Refining a nanobody against a DUF433 protein

The starting design is a 120-residue nanobody that rests against a DUF433 domain-containing protein from Anaerolineae, using all three CDR loops and part of its framework. Every structure and outcome here is a computational prediction, and none was measured in a laboratory.

Target sequence: MADQPLTLDLTKYIEKRHFGERPHIRGRRIPVALIADARHKQALDITELMEAYTLTEAEVLAALLYYAENQAEIDRYERAYADASTEDWVAHGDDSFLLR

Starting nanobody: QVQLQESGGGLVQAGGSLRLSCAASGSIFSIRSMDWDRQAPGKQRELVATIYGNGNTQYADSVKGRFTISRDNAKNTVYLQMNSLKPEDTAVYYCNAEIRLRNGVVRIYWGQGTQVTVSS

The predicted pose of the binder on its target:
Amino acid sequence: MADQPLTLDLTKYIEKRHFGERPHIRGRRIPVALIADARHKQALDITELMEAYTLTEAEVLAALLYYAENQAEIDRYERAYADASTEDWVAHGDDSFLLR
Amino acid sequence: QVQLQESGGGLVQAGGSLRLSCAASGSIFSIRSMDWDRQAPGKQRELVATIYGNGNTQYADSVKGRFTISRDNAKNTVYLQMNSLKPEDTAVYYCNAEIRLRNGVVRIYWGQGTQVTVSS
């Protein structure tokens, strides 16, 4: 009875299934980056994140920990993803005049 | 509030074609991406195709060359053209979208799914 190391298996909560690139909540399609952005830039607290994405507290905390440990890689991917998503899909169409 | 609604599923013979539609409606500022997933009986849901806001696309290897994702921005609608269908393509097909709301928050929305059955 001598187990000193404490471990947390983040693969229980996080996977990369979007063509092998973007980490997201396992079994869901919610990217870690979106959870981190909501926490850090939009200032949602843990309870608000759980409600906004229908996640358990453990899932939210795992995503935030994963982001903290992998920030440079995730931010690099998200910049490339943002470039792929730079055009407004809706705001420049004929229907957008009511939404602006 | 945003809703996604799939349509176009059905029964088709092997070698045939179907076109699925996914229409997004509600208070949308912009759509960052839309995806098609599928789930066959007894299997985990898998990502089939993605189209991004700039029109770039990605496909799972199992459907490359047979499936084409496209969009109609005026209708906030994404299509999945499925050609050369095989019995292995039998599944419930779901659309999913990463959508920016007017308050700047990005959310993920899912449709209810549409059944595709490919008979030999």
């Amino acid at each position: 009875m001598a187990d000193q190391p404490l471990t947390l298996d983040l693969t229980k909560y996080i996977e990369k299934r979007h063509f092998g690139e973007r980490p997201h909540i396992r079994g869901r399609r919610i990217p870690v980056a979106l959870i981190a952005d909501a926490r850090h830039k939009q200032a949602l607290d843990i309870t608000e994140l759980m409600e906004a994405y229908t996640l358990t507290e453990a899932e939210v905390l795992a995503a935030l920990l994963y982001y903290a440990e992998n920030q440079a890689e995730i931010d690099r991917y998200e910049r490339a993803y943002a470039d792929a998503s730079t055009e407004d899909w809706v705001a420049h169409g004929d229907d957008s005049f009511l939404l602006r | 509030q945003v809703q996604l609604q799939e349509s176009g599923g059905g029964l088709v013979q092997a070698g045939g074609s179907l076109r699925l539609s996914c229409a997004a409606s509600g208070s949308i500022f912009s759509i960052r991406s839309m995806d098609w997933d599928r789930q066959a009986p007894g299997k985990q849901r898998e990502l089939v195709a993605t189209i991004y806001g700039n029109g770039n696309t990605q496909y799972a290897d199992s459907v490359k060359g047979r499936f084409t994702i496209s969009r109609d921005n005026a209708k906030n609608t994404v299509y999945l053209q499925m050609n050369s269908l095989k019995p292995e393509d039998t599944a419930v097909y779901y659309c999913n979208a990463e959508i920016r709301l007017r308050n700047g928050v990005v959310r993920i929305y899912w449709g209810q799914g549409t059944q595709v059955t490919v008979s030999s």

Numbering runs sequentially along each chain, without an antibody scheme. The nanobody's Asp35 and Asp37 form salt bridges with target Arg29, and its Glu98 pairs with target Arg22. CDR1 packs against target Trp89, CDR2 against Phe19, Tyr81 and Ala84, and CDR3 against Leu34, Gln42 and Ala52. Each candidate mutates the parent sequence, meaning the best nanobody so far.

The first candidate is Ser30Arg + Gly53Ser + Gln58Asp. Ser30 in CDR1 and Gly53 in CDR2 both graze target Trp89, while Gln58 in CDR2 packs on target Phe19. The predicted verdict is detrimental, and the parent stays. No reliable pose emerges, so no single mutation can be blamed.

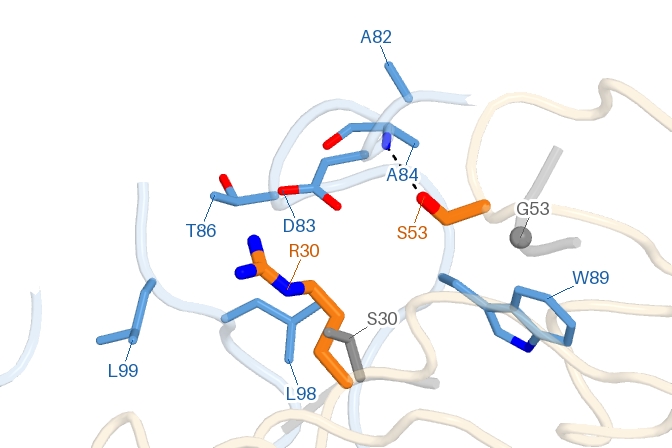
Gly53Ser and Ser30Arg near target Ala84, Thr86 and Trp89, with old side chains in gray, new ones in orange and target residues in blue. Each close-up shows one of several predicted models, with close polar atoms joined by dashes; the description keeps to bonds found in a majority of the models.

Ile51Val shortens a CDR2 residue that only brushes target Trp89. Once it is introduced, predicted binding is about the same, and the parent is kept. Valine makes the same light contact, so the lost methyl group probably matters little. Binder Asp37 gains a salt bridge to target Arg17 without evident benefit.

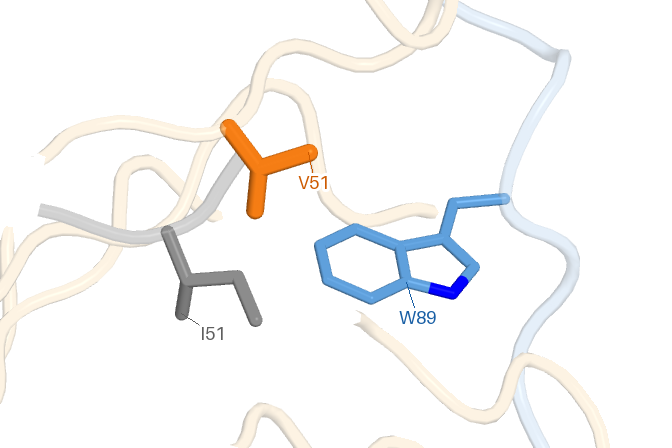
Ile51Val beside target Trp89.

Glu98His replaces the CDR3 residue that pairs with target Arg22 and packs on Leu34. Relative to the parent sequence, it is predicted to strongly disfavor complex formation, and it is dropped. The model finds no dependable pose. Mostly neutral histidine cannot stand in for a carboxylate, which suggests the salt bridge is an anchor.

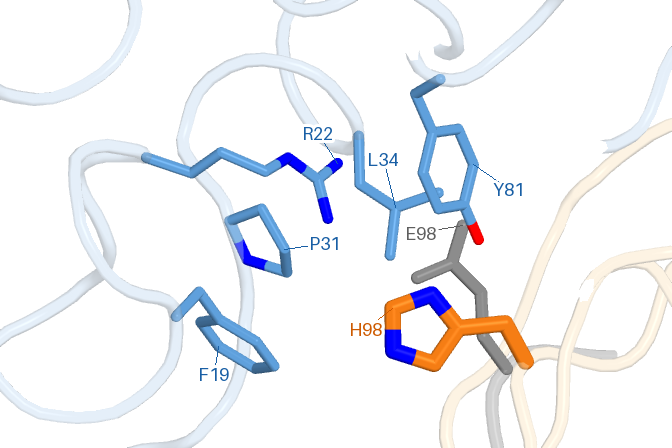
Glu98His among target Phe19, Arg22 and Leu34.

Ser30Gly + Gly53His alters residues that lightly touch the target between Ala84 and Trp89. Calculations indicate that the pair disfavors complex formation, so the parent stands. The pose is too uncertain to show why.

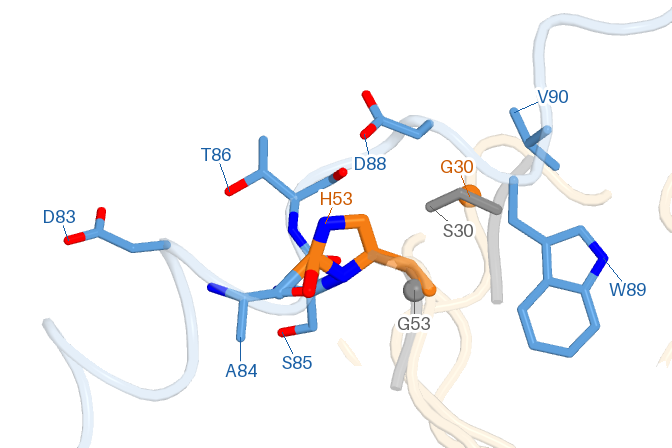
Gly53His and Ser30Gly near target Ala84, Ser85, Asp88 and Trp89.

Next comes Asp35Glu + Asn54Asp + Asn96Asp. Asp35 in CDR1 pairs with target Arg29, which Asn96 in CDR3 grazes, and Asn54 in CDR2 makes a backbone hydrogen bond with target Ala84. The variant is computed to be detrimental and is discarded. No trustworthy pose results, though added negative charge may sit poorly near the target's acidic Asp83 and Glu87.

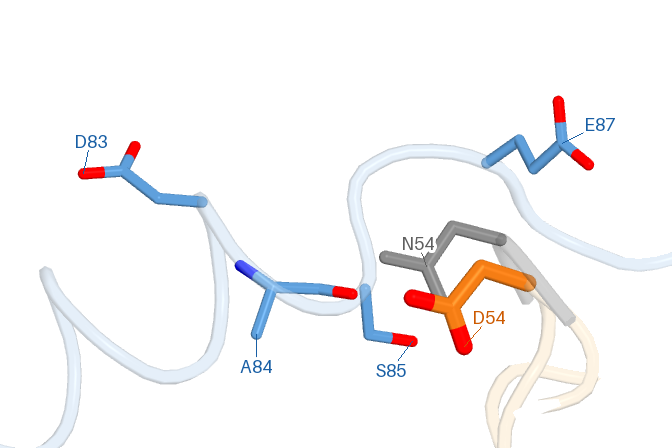
Asn54Asp near target Asp83, Ala84 and Glu87.

Val105Leu lengthens a CDR3 side chain that packs on target Gln42. With it, the nanobody is predicted to bind more tightly, and it becomes the parent sequence. Leucine packs on target Tyr53, while binder Arg107 loses its packing on target Ala52. The longer reach probably suits this largely hydrophobic patch.

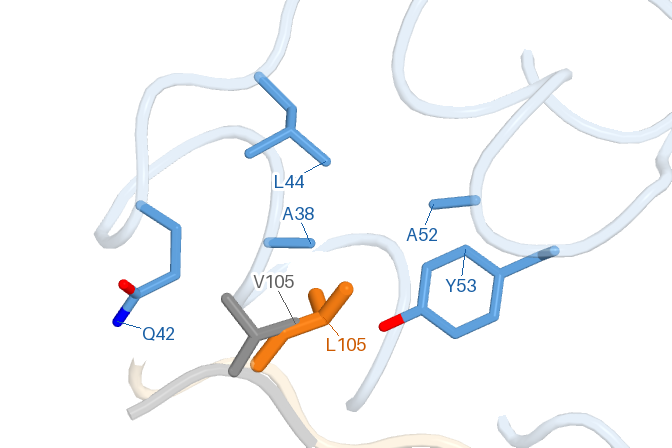
Val105Leu among target Gln42, Leu44 and Tyr53.

Ser30Arg + Asp35Asn changes residues that, in this parent's model, only skim target Val90 and His18, respectively. The pair seems to favor the modelled complex, and both mutations are carried forward. Arg30 lies loosely along target Ser85, Thr86, Asp88 and Val90, and Asn35 brushes His18 and Arg29. A positive charge near Asp88 may help, but neither mutation is isolated.

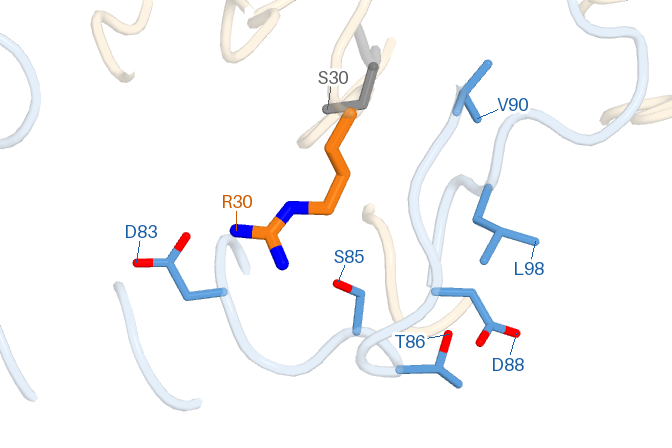
Ser30Arg near target Ser85, Thr86, Asp88 and Val90.

Asn35Asp + Gln58Lys follows. Asn35 has only those faint contacts, while Gln58 packs on target Phe19 and hydrogen bonds to Glu21. Calculations indicate a less favorable complex, and the parent is retained. Asp35 forms a salt bridge with target Arg29 and Lys58 with Glu21, but binder Gln44 loses its hydrogen bond to target Arg17, and binder Leu47 its packing on Arg29. New salt bridges do not guarantee a net gain.

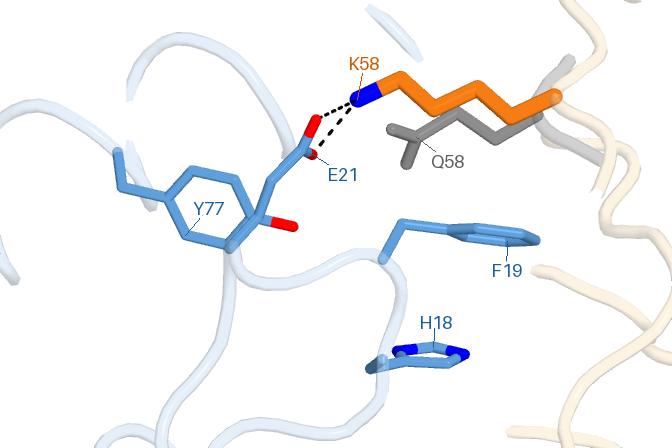
Gln58Lys near target Phe19 and Glu21.

Gly53Pro stiffens CDR2 at a residue that just grazes target Ser85. The computed verdict is detrimental, so it is set aside. Proline packs on target Ser85, Glu87 and Trp89, and the pose shifts. The added contacts do not explain the decline.

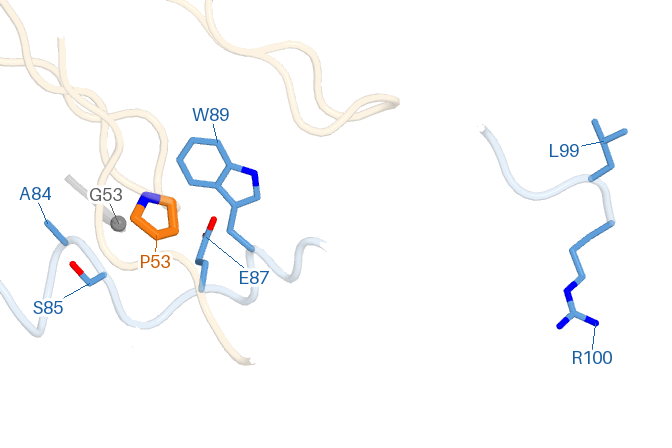
Gly53Pro near target Ser85, Glu87 and Trp89.

Another candidate is Met34Trp + Asn35Asp + Gly53Pro. Met34 in CDR1 has no stable target contact, Asn35 brushes target His18 and Arg29, and Gly53 grazes Ser85. Once these are introduced, the nanobody is predicted to bind far more tightly, and it becomes the parent sequence. The pose shifts: Pro53 packs on target Tyr81 and Ala82, Asp35 pairs with Arg29, and binder Arg30 and Arg32 settle against target Asp88. Trp34 makes no stable target contact but might reshape the loops from within. Since proline alone fared worse, the gain appears to depend on context, and no single mutation earns the credit.

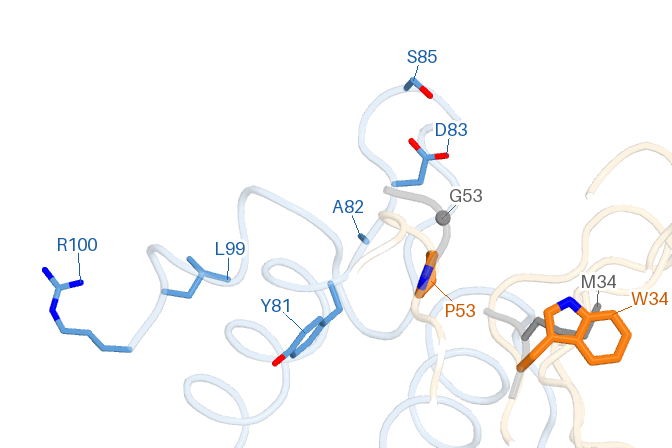
Gly53Pro and Met34Trp, with target Tyr81, Ala82 and Ser85.

In Tyr52Gly + Leu105Phe, the original tyrosine in CDR2 packs on target His18 and Tyr81 and hydrogen bonds to Tyr77, while the leucine contacts target Ala38, Gln42 and Leu44. Relative to the parent, the pair is predicted to strongly disfavor binding and is rejected. Gly52 has no lasting contact, Phe105 loses Ala38, and the shifted pose loosens CDR1's hold. Removing the tyrosine ring is a plausible cause, although the bulkier phenylalanine may contribute.

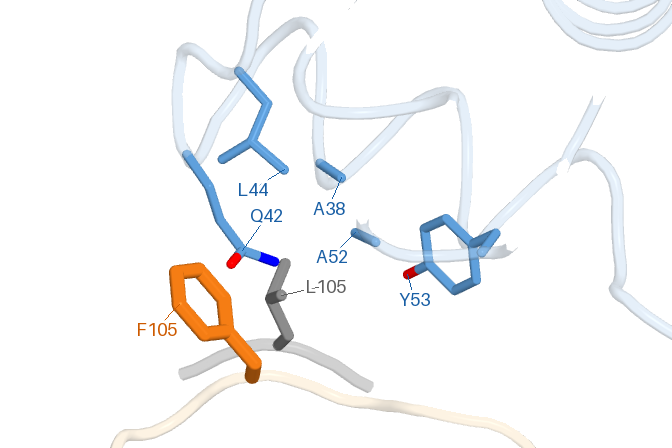
Leu105Phe among target Ala38, Gln42 and Leu44.

Arg30Lys + Arg32Phe + Asp35Thr alters CDR1, where both arginines form salt bridges with target Asp88 and the aspartate pairs with target Arg29. Calculations indicate a far less favorable complex, and the parent stays. Lys30 only skims target Thr86, Phe32 packs on Leu99, and Thr35 grazes His18. Those salt bridges vanish, as does the one from binder Arg100 to Asp88, so lost charge pairing is the likely reason.

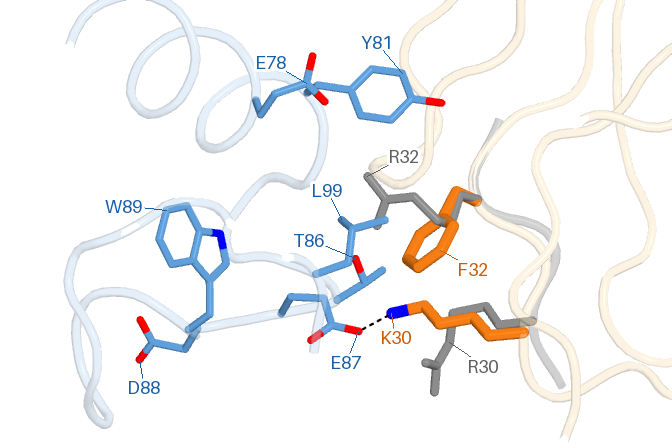
Arg32Phe and Arg30Lys near target Thr86, Asp88 and Leu99.

Asp35Pro + Tyr59Pro replaces the partner of target Arg29 and a CDR2 residue that brushes target Phe19. The predicted verdict is highly detrimental, and neither is kept. Both prolines touch the target only faintly, the pose moves, and binder Arg30 lets go of target Asp88. Besides removing a charge, these substitutions may distort the nanobody's strands, since proline cannot donate a backbone hydrogen bond.

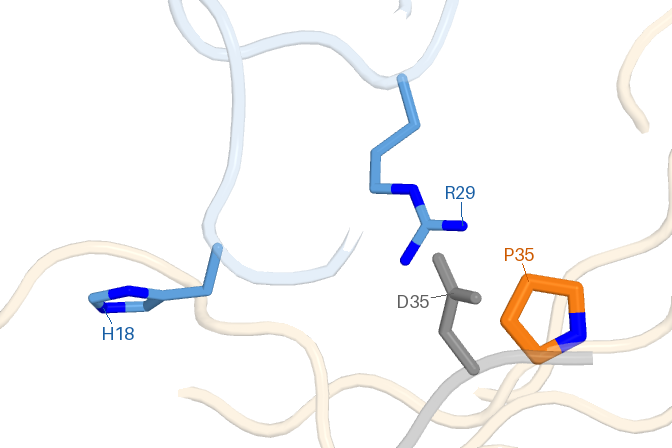
Asp35Pro beside target His18 and Arg29.

Gln58Phe puts an aromatic ring where glutamine packs on target Phe19. With it, the nanobody is expected to be a much weaker binder, so glutamine stays. The Phe19 contact survives, but binder Thr50 loses its hydrogen bond to target His18, and binder Arg32 trades its bond to the Asp88 backbone for a salt bridge with target Glu78. The ring may disturb the fit of its neighbors.

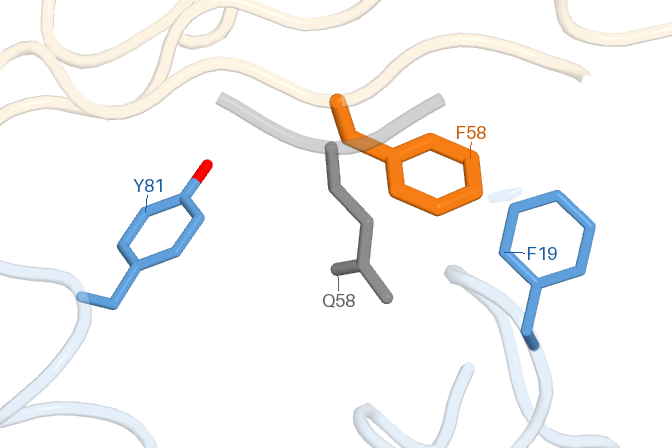
Gln58Phe near target Phe19 and Tyr81.

Gln58Asp places a short, charged side chain at that same Phe19 contact. Relative to the parent sequence, it seems to strongly disfavor the modelled complex and is dropped. Aspartate still packs on target Phe19, but the pose shifts and binder Arg30 loses its packing on target Thr86 and Asp88. Every candidate replacing Gln58 has fared worse, suggesting that its length and neutral amide suit this site.

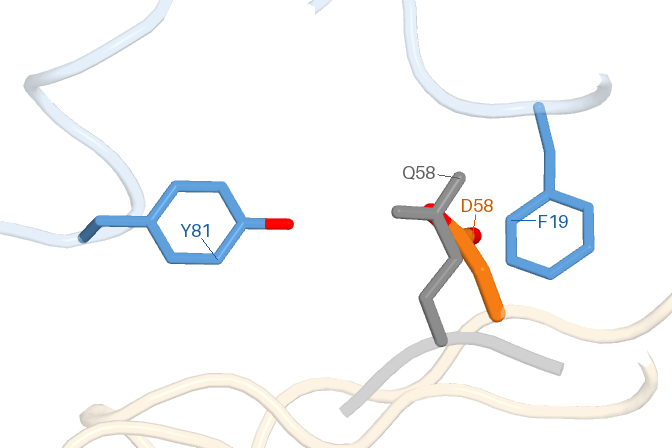
Gln58Asp near target Phe19 and Tyr81.

Arg30Trp replaces a side chain that packs on target Thr86 and pairs with Asp88. Calculations indicate that it disfavors complex formation, and arginine is retained. Tryptophan packs on target Thr86, Trp89 and Val90, while binder Arg32 leaves Asp88 for Glu87. Hydrophobic contact apparently cannot make up for the lost pairing with Asp88.

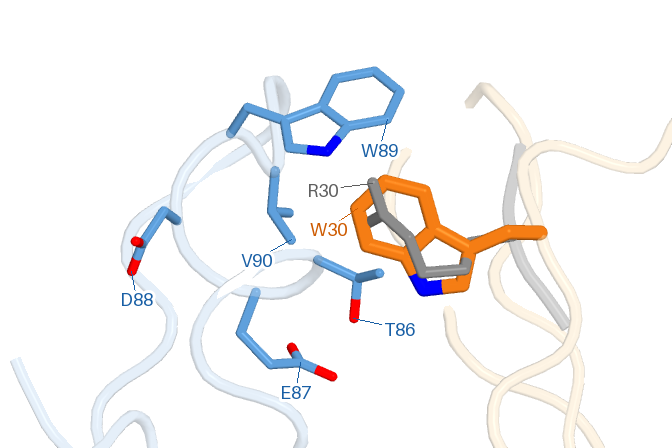
Arg30Trp among target Thr86, Asp88, Trp89 and Val90.

Arg32Asn + Val106Thr + Arg107His spans CDR1 and CDR3. Arg32 grips target Asp88, Val106 packs on Leu34 and bonds through its backbone to Tyr53, and Arg107 contacts Ala52 and Tyr53. The computed verdict is highly detrimental, leaving the parent unchanged. Thr106 and His107 preserve their predecessors' contacts, whereas Asn32 hardly reaches Asp88. That makes the loss of Arg32 the likeliest cause, though it is not tested alone.

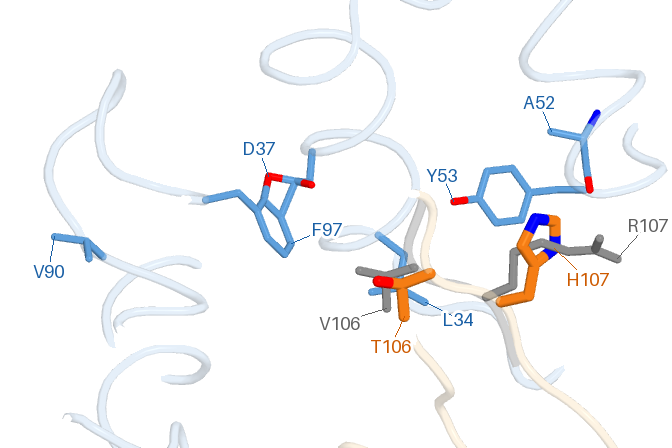
Val106Thr and Arg107His near target Leu34, Ala52 and Tyr53.

The best design carries Ser30Arg + Met34Trp + Gly53Pro + Val105Leu, with Asp35 restored. It is predicted to bind far better than the starting design, and its interface is modelled with confidence.

Final nanobody: QVQLQESGGGLVQAGGSLRLSCAASGSIFRIRSWDWDRQAPGKQRELVATIYPNGNTQYADSVKGRFTISRDNAKNTVYLQMNSLKPEDTAVYYCNAEIRLRNGLVRIYWGQGTQVTVSS

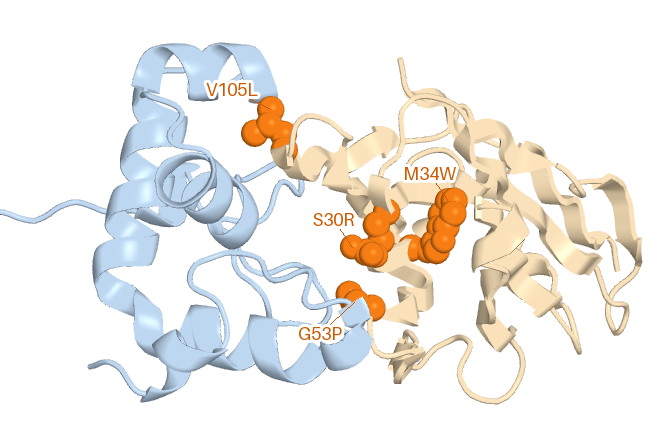
The whole final complex, with the target in pale blue, the nanobody in pale orange and side chains that differ from the start as orange spheres.

For this target, the predictions favor matched charges. Binder arginines at 30, 32 and 100 gather around target Asp88, aspartates at 35 and 37 meet target Arg29, and Glu98 meets target Arg22. The support is most direct for Glu98 and Arg30, each replaced on its own, while position 35 tolerates asparagine in an earlier parent.

Around these charges, the predictions favor close packing: binder Tyr52 against target His18 and Tyr81, a neutral glutamine at 58 against Phe19, leucine at 105 against Ala38 and Leu44, and aliphatic residues at 106 and 108 against Leu34. Proline at 53 is favored only in the company of Trp34 and Asp35. The models argue against stripping the paired charges, placing an aromatic or acidic residue at 58, or introducing prolines together at 35 and 59. They also caution against accepting a new contact that displaces those already in place.